Engineer: The target is a FAM102A-like protein from Bilateria: MKKKRFKFQVNFSLEELSSVPFVNGIIFSKVRLLDGGGFSDISTREEVNNHRVKWNTKFCFHCKMSANASTGILDPCMCRVSVRK

The starting nanobody, numbered sequentially along its chain, is: QVQLQESGGGLEQPGGSLRLSCATSGVGFRVLATGWYRQAPGKQRELVATFYRRGRTSYADFVEGRFTISRDNAKNTVYLQMNGLRPEDTAVYYCHAYVEDLSTGDDYEYWGQGTQVTVSS

This is the structural model for those sequences.
């Protein structure tokens, strides 16, 4: 079965994390595209304040996805967002 | 695997300037962020400035527009231009790199050996 490939531009905004289970610390996030490309980047390091962290970091990248030519259904494309110290 | 070479510290008068350099070397990694931390005697190490992949920058509030971080991609070197130096800027400045191993996707942090910056009248 032949698959058709599509290229998407992804504009991902990482704004804030709420209900953080701790009251202090400096944390950041990593965004990694697992399928469709090699994108990887991190947010700024921001302080936890009142159980919230605000990053307001924008990521722009391309993602290549394959689809079944007969059905048009896209294969899954995974992106991992991890919160790190 | 990743090596950091710092330079540019020294003794300066208040109001003076210094430029710190941090060169990274090694293969098989992607640098996601490079920056400086500083530590004065008896104090905790604190973040000064960071240069992120694709050119974003951030600065600690105490920098107050006096320092500028930049990168020369051809030399794999990040610079901290420190203007308007004050006695409270006296500290050891450590280059810090946050990197991703391209083969495993694992992240690592690397620290330089530190360079002394002293500001006194």

Analyst: All structures and binding effects here are inferred by computation rather than observed.

Engineer: How would you describe the impact on binding of changing the binder's leucine 32 to glycine?

Analyst: Negative, most likely. Leu32, in CDR1, rests against the target's Ile42, while the glycine design has no reliable pose. Removing the side chain probably costs hydrophobic contact and loosens the loop.

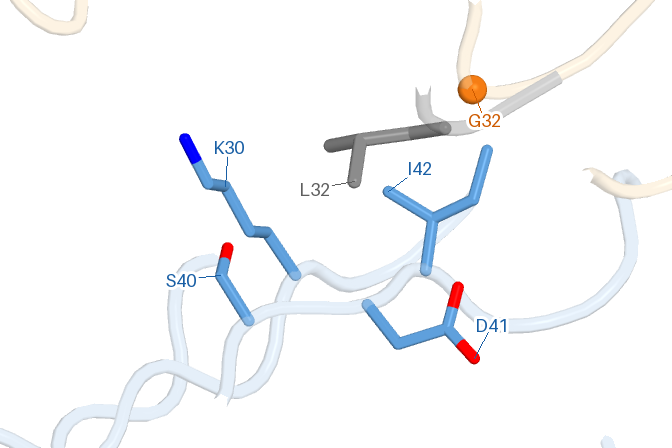
Leucine 32 to glycine near the target's Ser40 and Ile42, with the old side chain gray, the new orange and target residues blue. Dashes in these pictures mark polar contacts in a single prediction; the discussion ignores those that don't recur across predictions.

Engineer: Does the arginine 30 to threonine design bind less well than the current lead?

Analyst: No, it should bind about as well. Arg30, in CDR1, hydrogen-bonds to the backbone of the target's Gly38. Threonine makes no lasting contact, but the binder's Ala33 now meets the target's Ile42, which may compensate. The starting design remains the current lead.

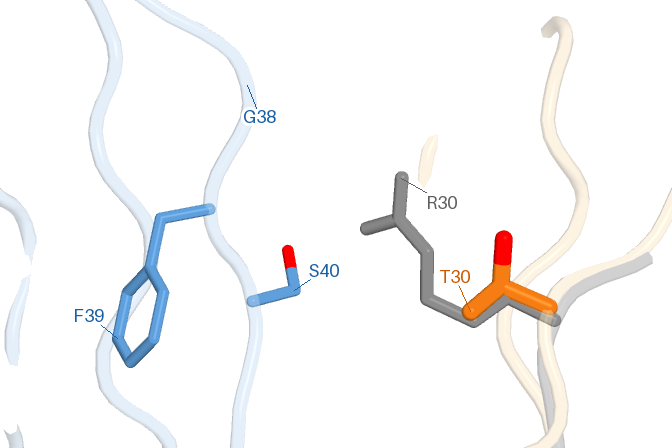
Arginine 30 to threonine near the target's Gly38.

Engineer: Should we expect glutamate 100 to histidine to weaken binding?

Analyst: Yes, it is predicted to be worse. Glu100, in CDR3, forms a salt bridge with the target's Lys30 and a hydrogen bond with its Ser40. Histidine lacks the negative charge, which may be why that design cannot be placed with confidence.

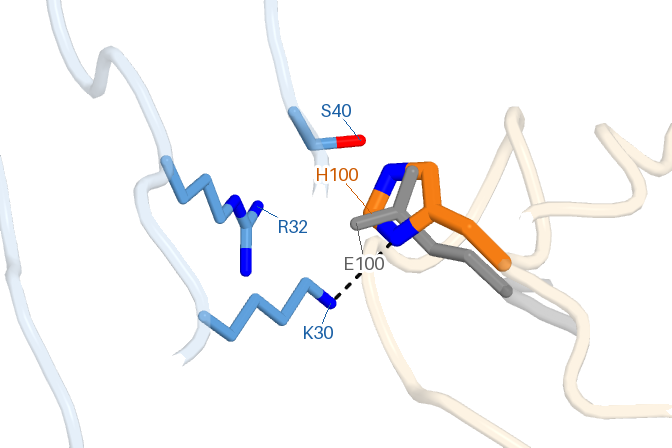
Glutamate 100 to histidine near the target's Lys30 and Ser40.

Engineer: Is binding impaired by aspartate 107 to proline?

Analyst: Yes, in the prediction. Asp107, in CDR3, lies against the target's Lys30 and forms salt bridges with both that lysine and the target's Arg84. Proline removes the charge and constrains the backbone, and no dependable pose emerges.

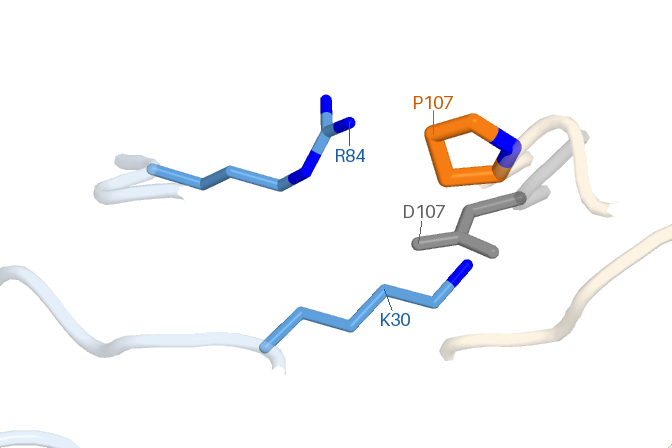
Aspartate 107 to proline near the target's Lys30 and Arg84.

Engineer: Evaluate tyrosine 98 to phenylalanine against the current lead.

Analyst: It probably matches it. Tyr98, in CDR3, contacts the target's Phe28 and Ile42 and hydrogen-bonds to its Arg84. Phenylalanine keeps both nonpolar contacts and loses the hydrogen bond, so the hydroxyl seems dispensable. The current lead keeps tyrosine.

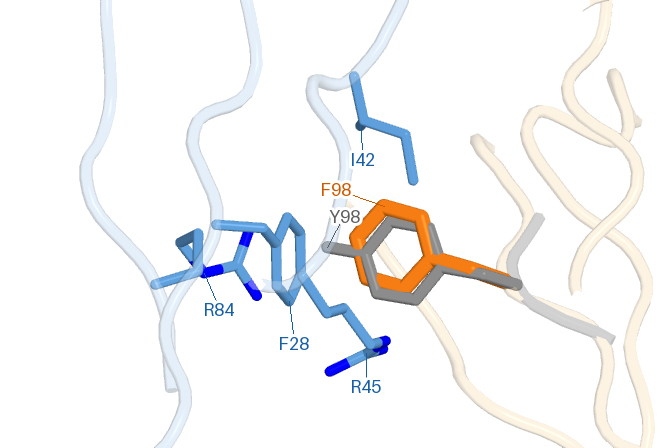
Tyrosine 98 to phenylalanine near the target's Phe28, Ile42 and Arg84.

Engineer: What is the impact of tyrosine 98 to glutamine?

Analyst: Most likely negative. Glutamine can hydrogen-bond but has no ring to cover the target's Phe28 and Ile42, and the pose becomes uncertain. Alongside phenylalanine, this suggests the ring is what matters.

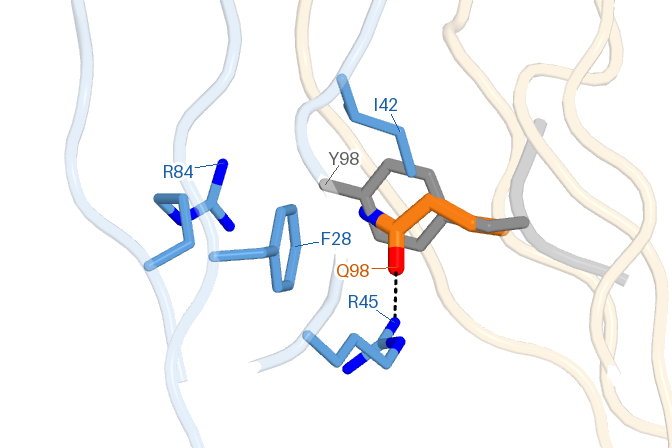
Tyrosine 98 to glutamine near the target's Phe28, Ile42 and Arg84.

Engineer: Does the tyrosine 52 to threonine design bind less well?

Analyst: Yes, far less well, as modelled. Tyr52, in CDR2, lies across the target's Ile42 and Thr44. Threonine is probably too short to span them, and no convincing complex is found.

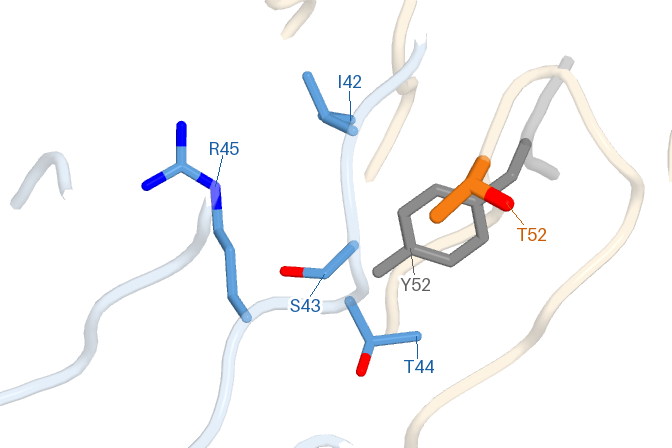
Tyrosine 52 to threonine near the target's Ile42 and Thr44.

Engineer: We are deciding what to keep, so should arginine 56 to tyrosine bind worse?

Analyst: No, it should be about the same, and is not kept. Arg56, in CDR2, forms a salt bridge with the target's Asp41 and hydrogen-bonds to its Ile42 backbone. Tyrosine bonds to the target's Lys58 backbone instead. The binder's Arg54 takes over the Asp41 bridge and meets the target's Phe59, perhaps compensating, although the binder's Glu109 loses its bridge to the target's Arg45.

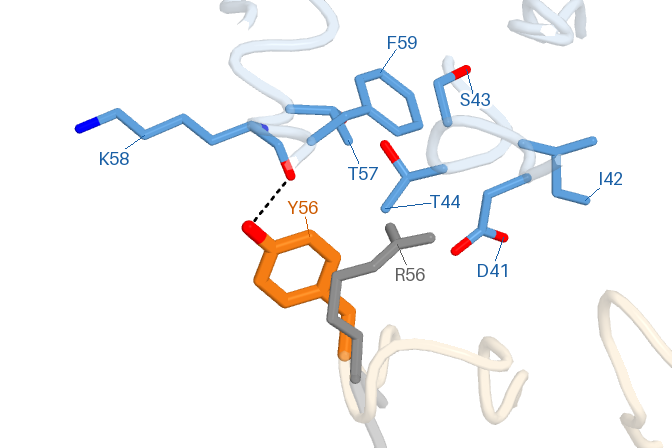
Arginine 56 to tyrosine near the target's Asp41, Ile42 and Lys58.

Engineer: Is binding impaired by threonine 104 to aspartate?

Analyst: No, it is predicted to be preserved. Thr104, in CDR3, only grazes the target's Arg32, and aspartate finds no stable partner. The backbone hydrogen bond from the binder's Gly105 merely shifts from the target's Lys30 to its Arg32. Threonine stays.

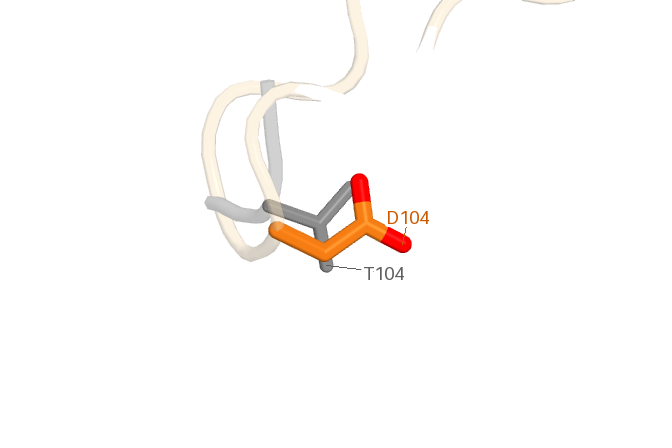
Threonine 104 to aspartate, with no target residue close enough to draw.

Engineer: Evaluate serine 58 to asparagine against the current lead.

Analyst: They are probably level. Ser58, in CDR2, brushes the target's Thr44. The longer asparagine makes fuller contact, but apparently adds little, so the starting design still leads.

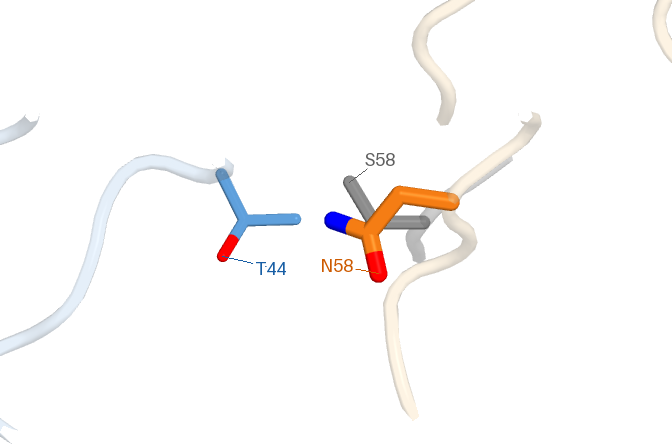
Serine 58 to asparagine near the target's Thr44.

Engineer: How would you describe the impact of arginine 53 to tyrosine?

Analyst: Positive, most likely, and this becomes the current lead. Arg53, in CDR2, only skims the target's Ser40 and Asp41, and tyrosine skims just Ser40. The binder's Arg56 gains contact with the target's Thr57. These small shifts do not clearly explain the gain, though shedding a poorly paired charge may help.

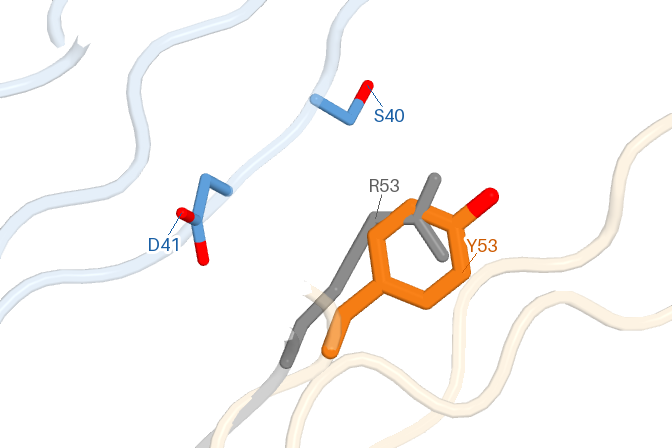
Arginine 53 to tyrosine near the target's Ser40 and Asp41.

Engineer: Does the tyrosine 52 to aspartate design bind less well than this new lead?

Analyst: Yes, it is expected to be far weaker. Tyr52 now covers the target's Ile42, Ser43 and Thr44. A short, charged side chain is a poor substitute for that broad ring, and the design has no trustworthy pose.

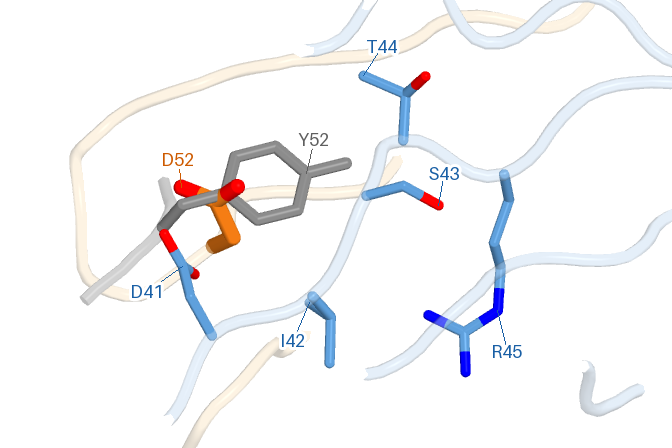
Tyrosine 52 to aspartate near the target's Ile42, Ser43 and Thr44.

Engineer: With Tyr53 in place, should tyrosine 52 to threonine bind worse than the current lead?

Analyst: Yes, it is again predicted to be far worse, with no settled pose. Threonine is uncharged, so losing the ring over the target's Ile42 to Thr44 is the likely cost shared with aspartate.

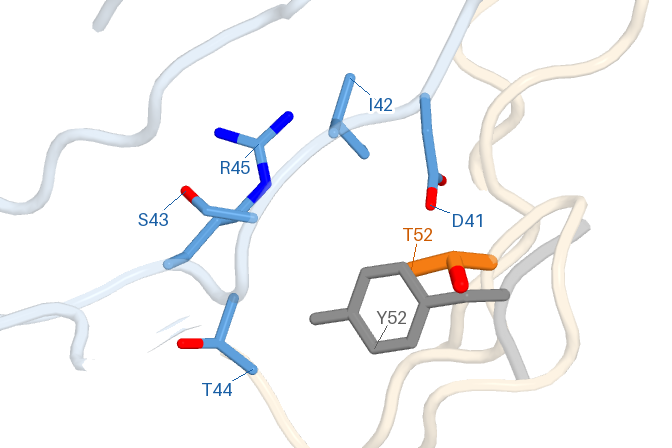
Tyrosine 52 to threonine near the target's Ile42, Ser43 and Thr44.

Engineer: Is binding impaired by glycine 105 to histidine?

Analyst: Not at all; it is predicted to be enhanced, and the edit carries forward. In the current lead, Gly105 of CDR3 only lightly touches the target's Lys30 and Arg32. Histidine makes a backbone hydrogen bond to Lys30 and lies against Arg32, while the binder's Glu100 also nestles against Lys30. The ring plausibly supplies surface that glycine cannot.

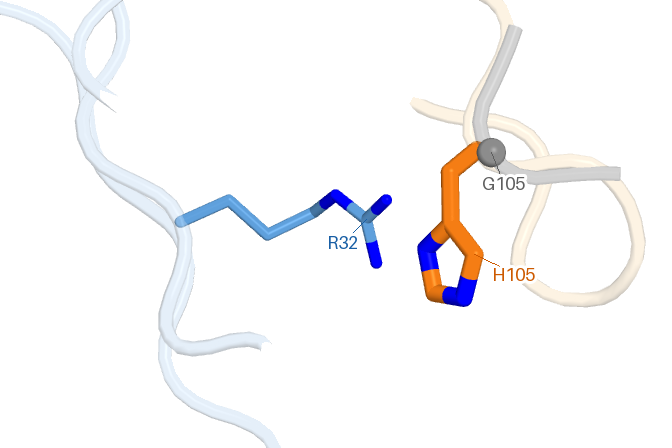
Glycine 105 to histidine near the target's Arg32.

Engineer: Evaluate arginine 54 to serine against the current lead.

Analyst: It probably outperforms it, and takes over as the current lead. Arg54, in CDR2, leans on the target's Phe39, whereas serine hydrogen-bonds to its Asp41. A compact hydroxyl donor may suit this spot better than a long, flexible cation.

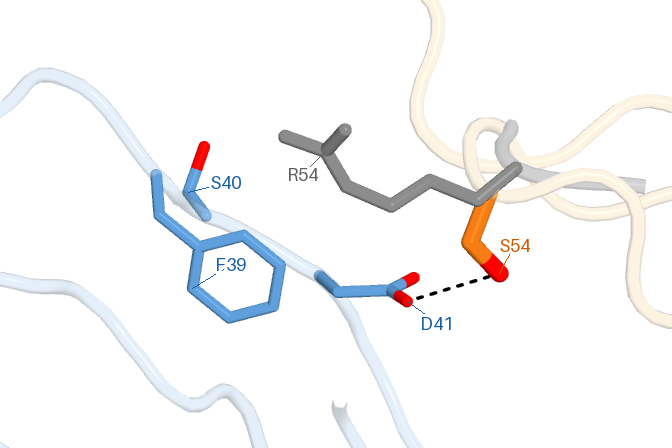
Arginine 54 to serine near the target's Phe39 and Asp41.

Engineer: What is the impact of glutamate 109 to aspartate?

Analyst: Negligible, most likely, so glutamate stays. Glu109, in CDR3, forms a salt bridge with the target's Arg45, which the shorter aspartate scarcely reaches. The binder's Glu100 also loses its packing against the target's Lys30. Neither loss seems costly.

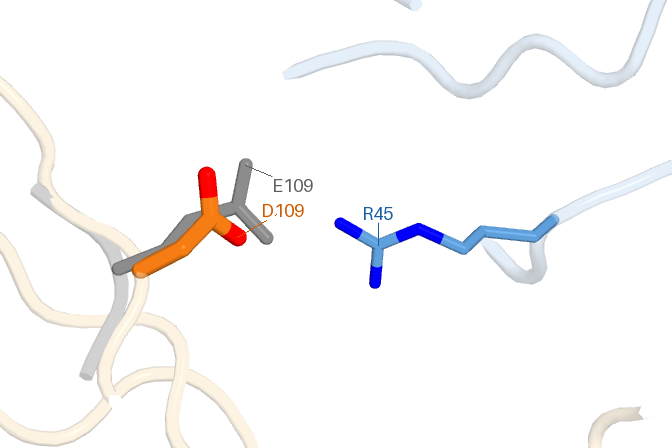
Glutamate 109 to aspartate near the target's Arg45.

Engineer: Does the serine 103 to arginine design bind less well?

Analyst: No, it should do about as well. Neither residue holds a contact with the target, so this CDR3 position probably faces solvent. The current lead is unchanged.

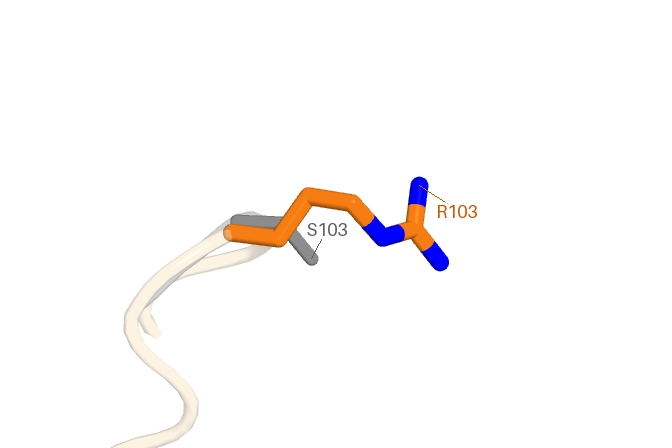
Serine 103 to arginine, with no target residue close enough to draw.

Engineer: Should we expect tyrosine 53 to alanine to bind worse?

Analyst: No, the prediction is about the same, and tyrosine stays. Tyr53 grazes the target's Ser40 and Asp41, and alanine only Asp41. The earlier gain here may therefore owe more to removing arginine than to adding a ring.

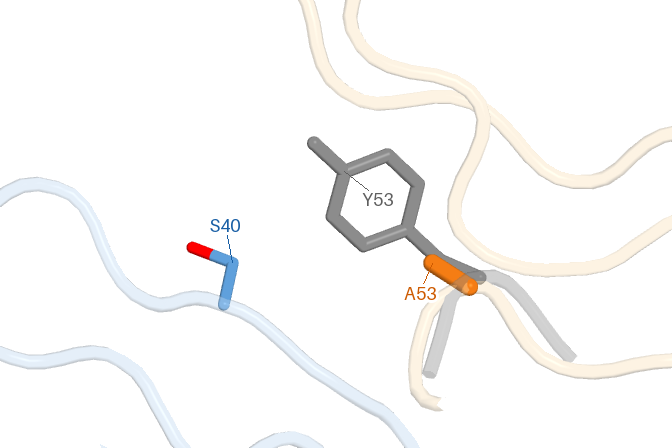
Tyrosine 53 to alanine near the target's Ser40.

Engineer: Is binding impaired by aspartate 107 to threonine?

Analyst: Yes, severely, according to the prediction. Threonine replaces the salt bridges to the target's Lys30 and Arg84 with a hydrogen bond to Lys30. The binder's Tyr98 loses its bond to Arg84, and its Glu109 loses the target's Arg45. New hydrogen bonds from the binder's Tyr37 and Tyr98 to Arg45, and contact between its Leu32 and the target's Ile42, do not make up for this. As with proline, the missing charge is the likely cause.

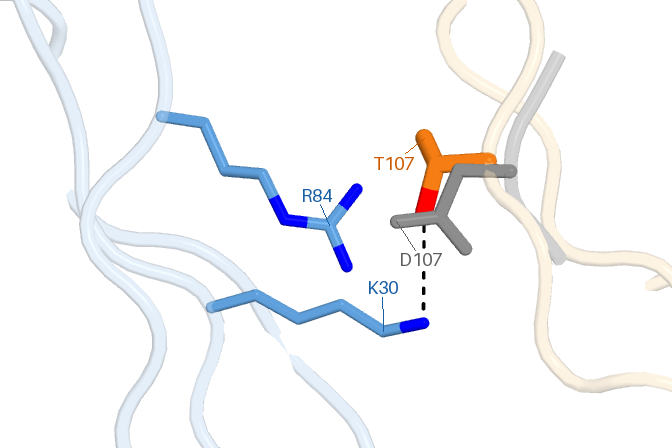
Aspartate 107 to threonine near the target's Lys30 and Arg84.

Engineer: Which design is best overall?

Analyst: The one combining arginine 53 to tyrosine, glycine 105 to histidine and arginine 54 to serine. It is predicted to bind far better than the start, with moderate confidence in its interface. Its sequence is: QVQLQESGGGLEQPGGSLRLSCATSGVGFRVLATGWYRQAPGKQRELVATFYYSGRTSYADFVEGRFTISRDNAKNTVYLQMNGLRPEDTAVYYCHAYVEDLSTHDDYEYWGQGTQVTVSS

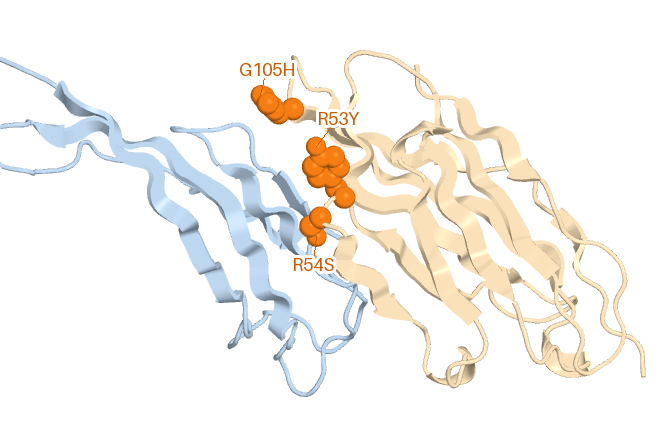
The final complex, with the target pale blue, the binder pale orange and side chains that differ from the start as orange spheres.

Engineer: What does this target want from a binder?

Analyst: The predictions favor two aromatic rings around the target's Ile42: Tyr52, which extends over its Ser43 and Thr44, and tyrosine or phenylalanine at binder position 98, which also meets its Phe28. They also favor acidic side chains facing the target's basic residues, with Glu100 pairing with Lys30 and Asp107 with both Lys30 and Arg84.

Around that core, they favor keeping the binder's Leu32, a histidine at 105 against the target's Arg32, a serine at 54 for its Asp41, and tyrosine or alanine over arginine at 53. Binder positions 30, 56, 58, 103, 104 and 109 tolerate the substitutions tried. The edits to avoid are those that trade either core ring for a smaller polar group, remove the charge at 100 or 107, or cut position 32 down to glycine.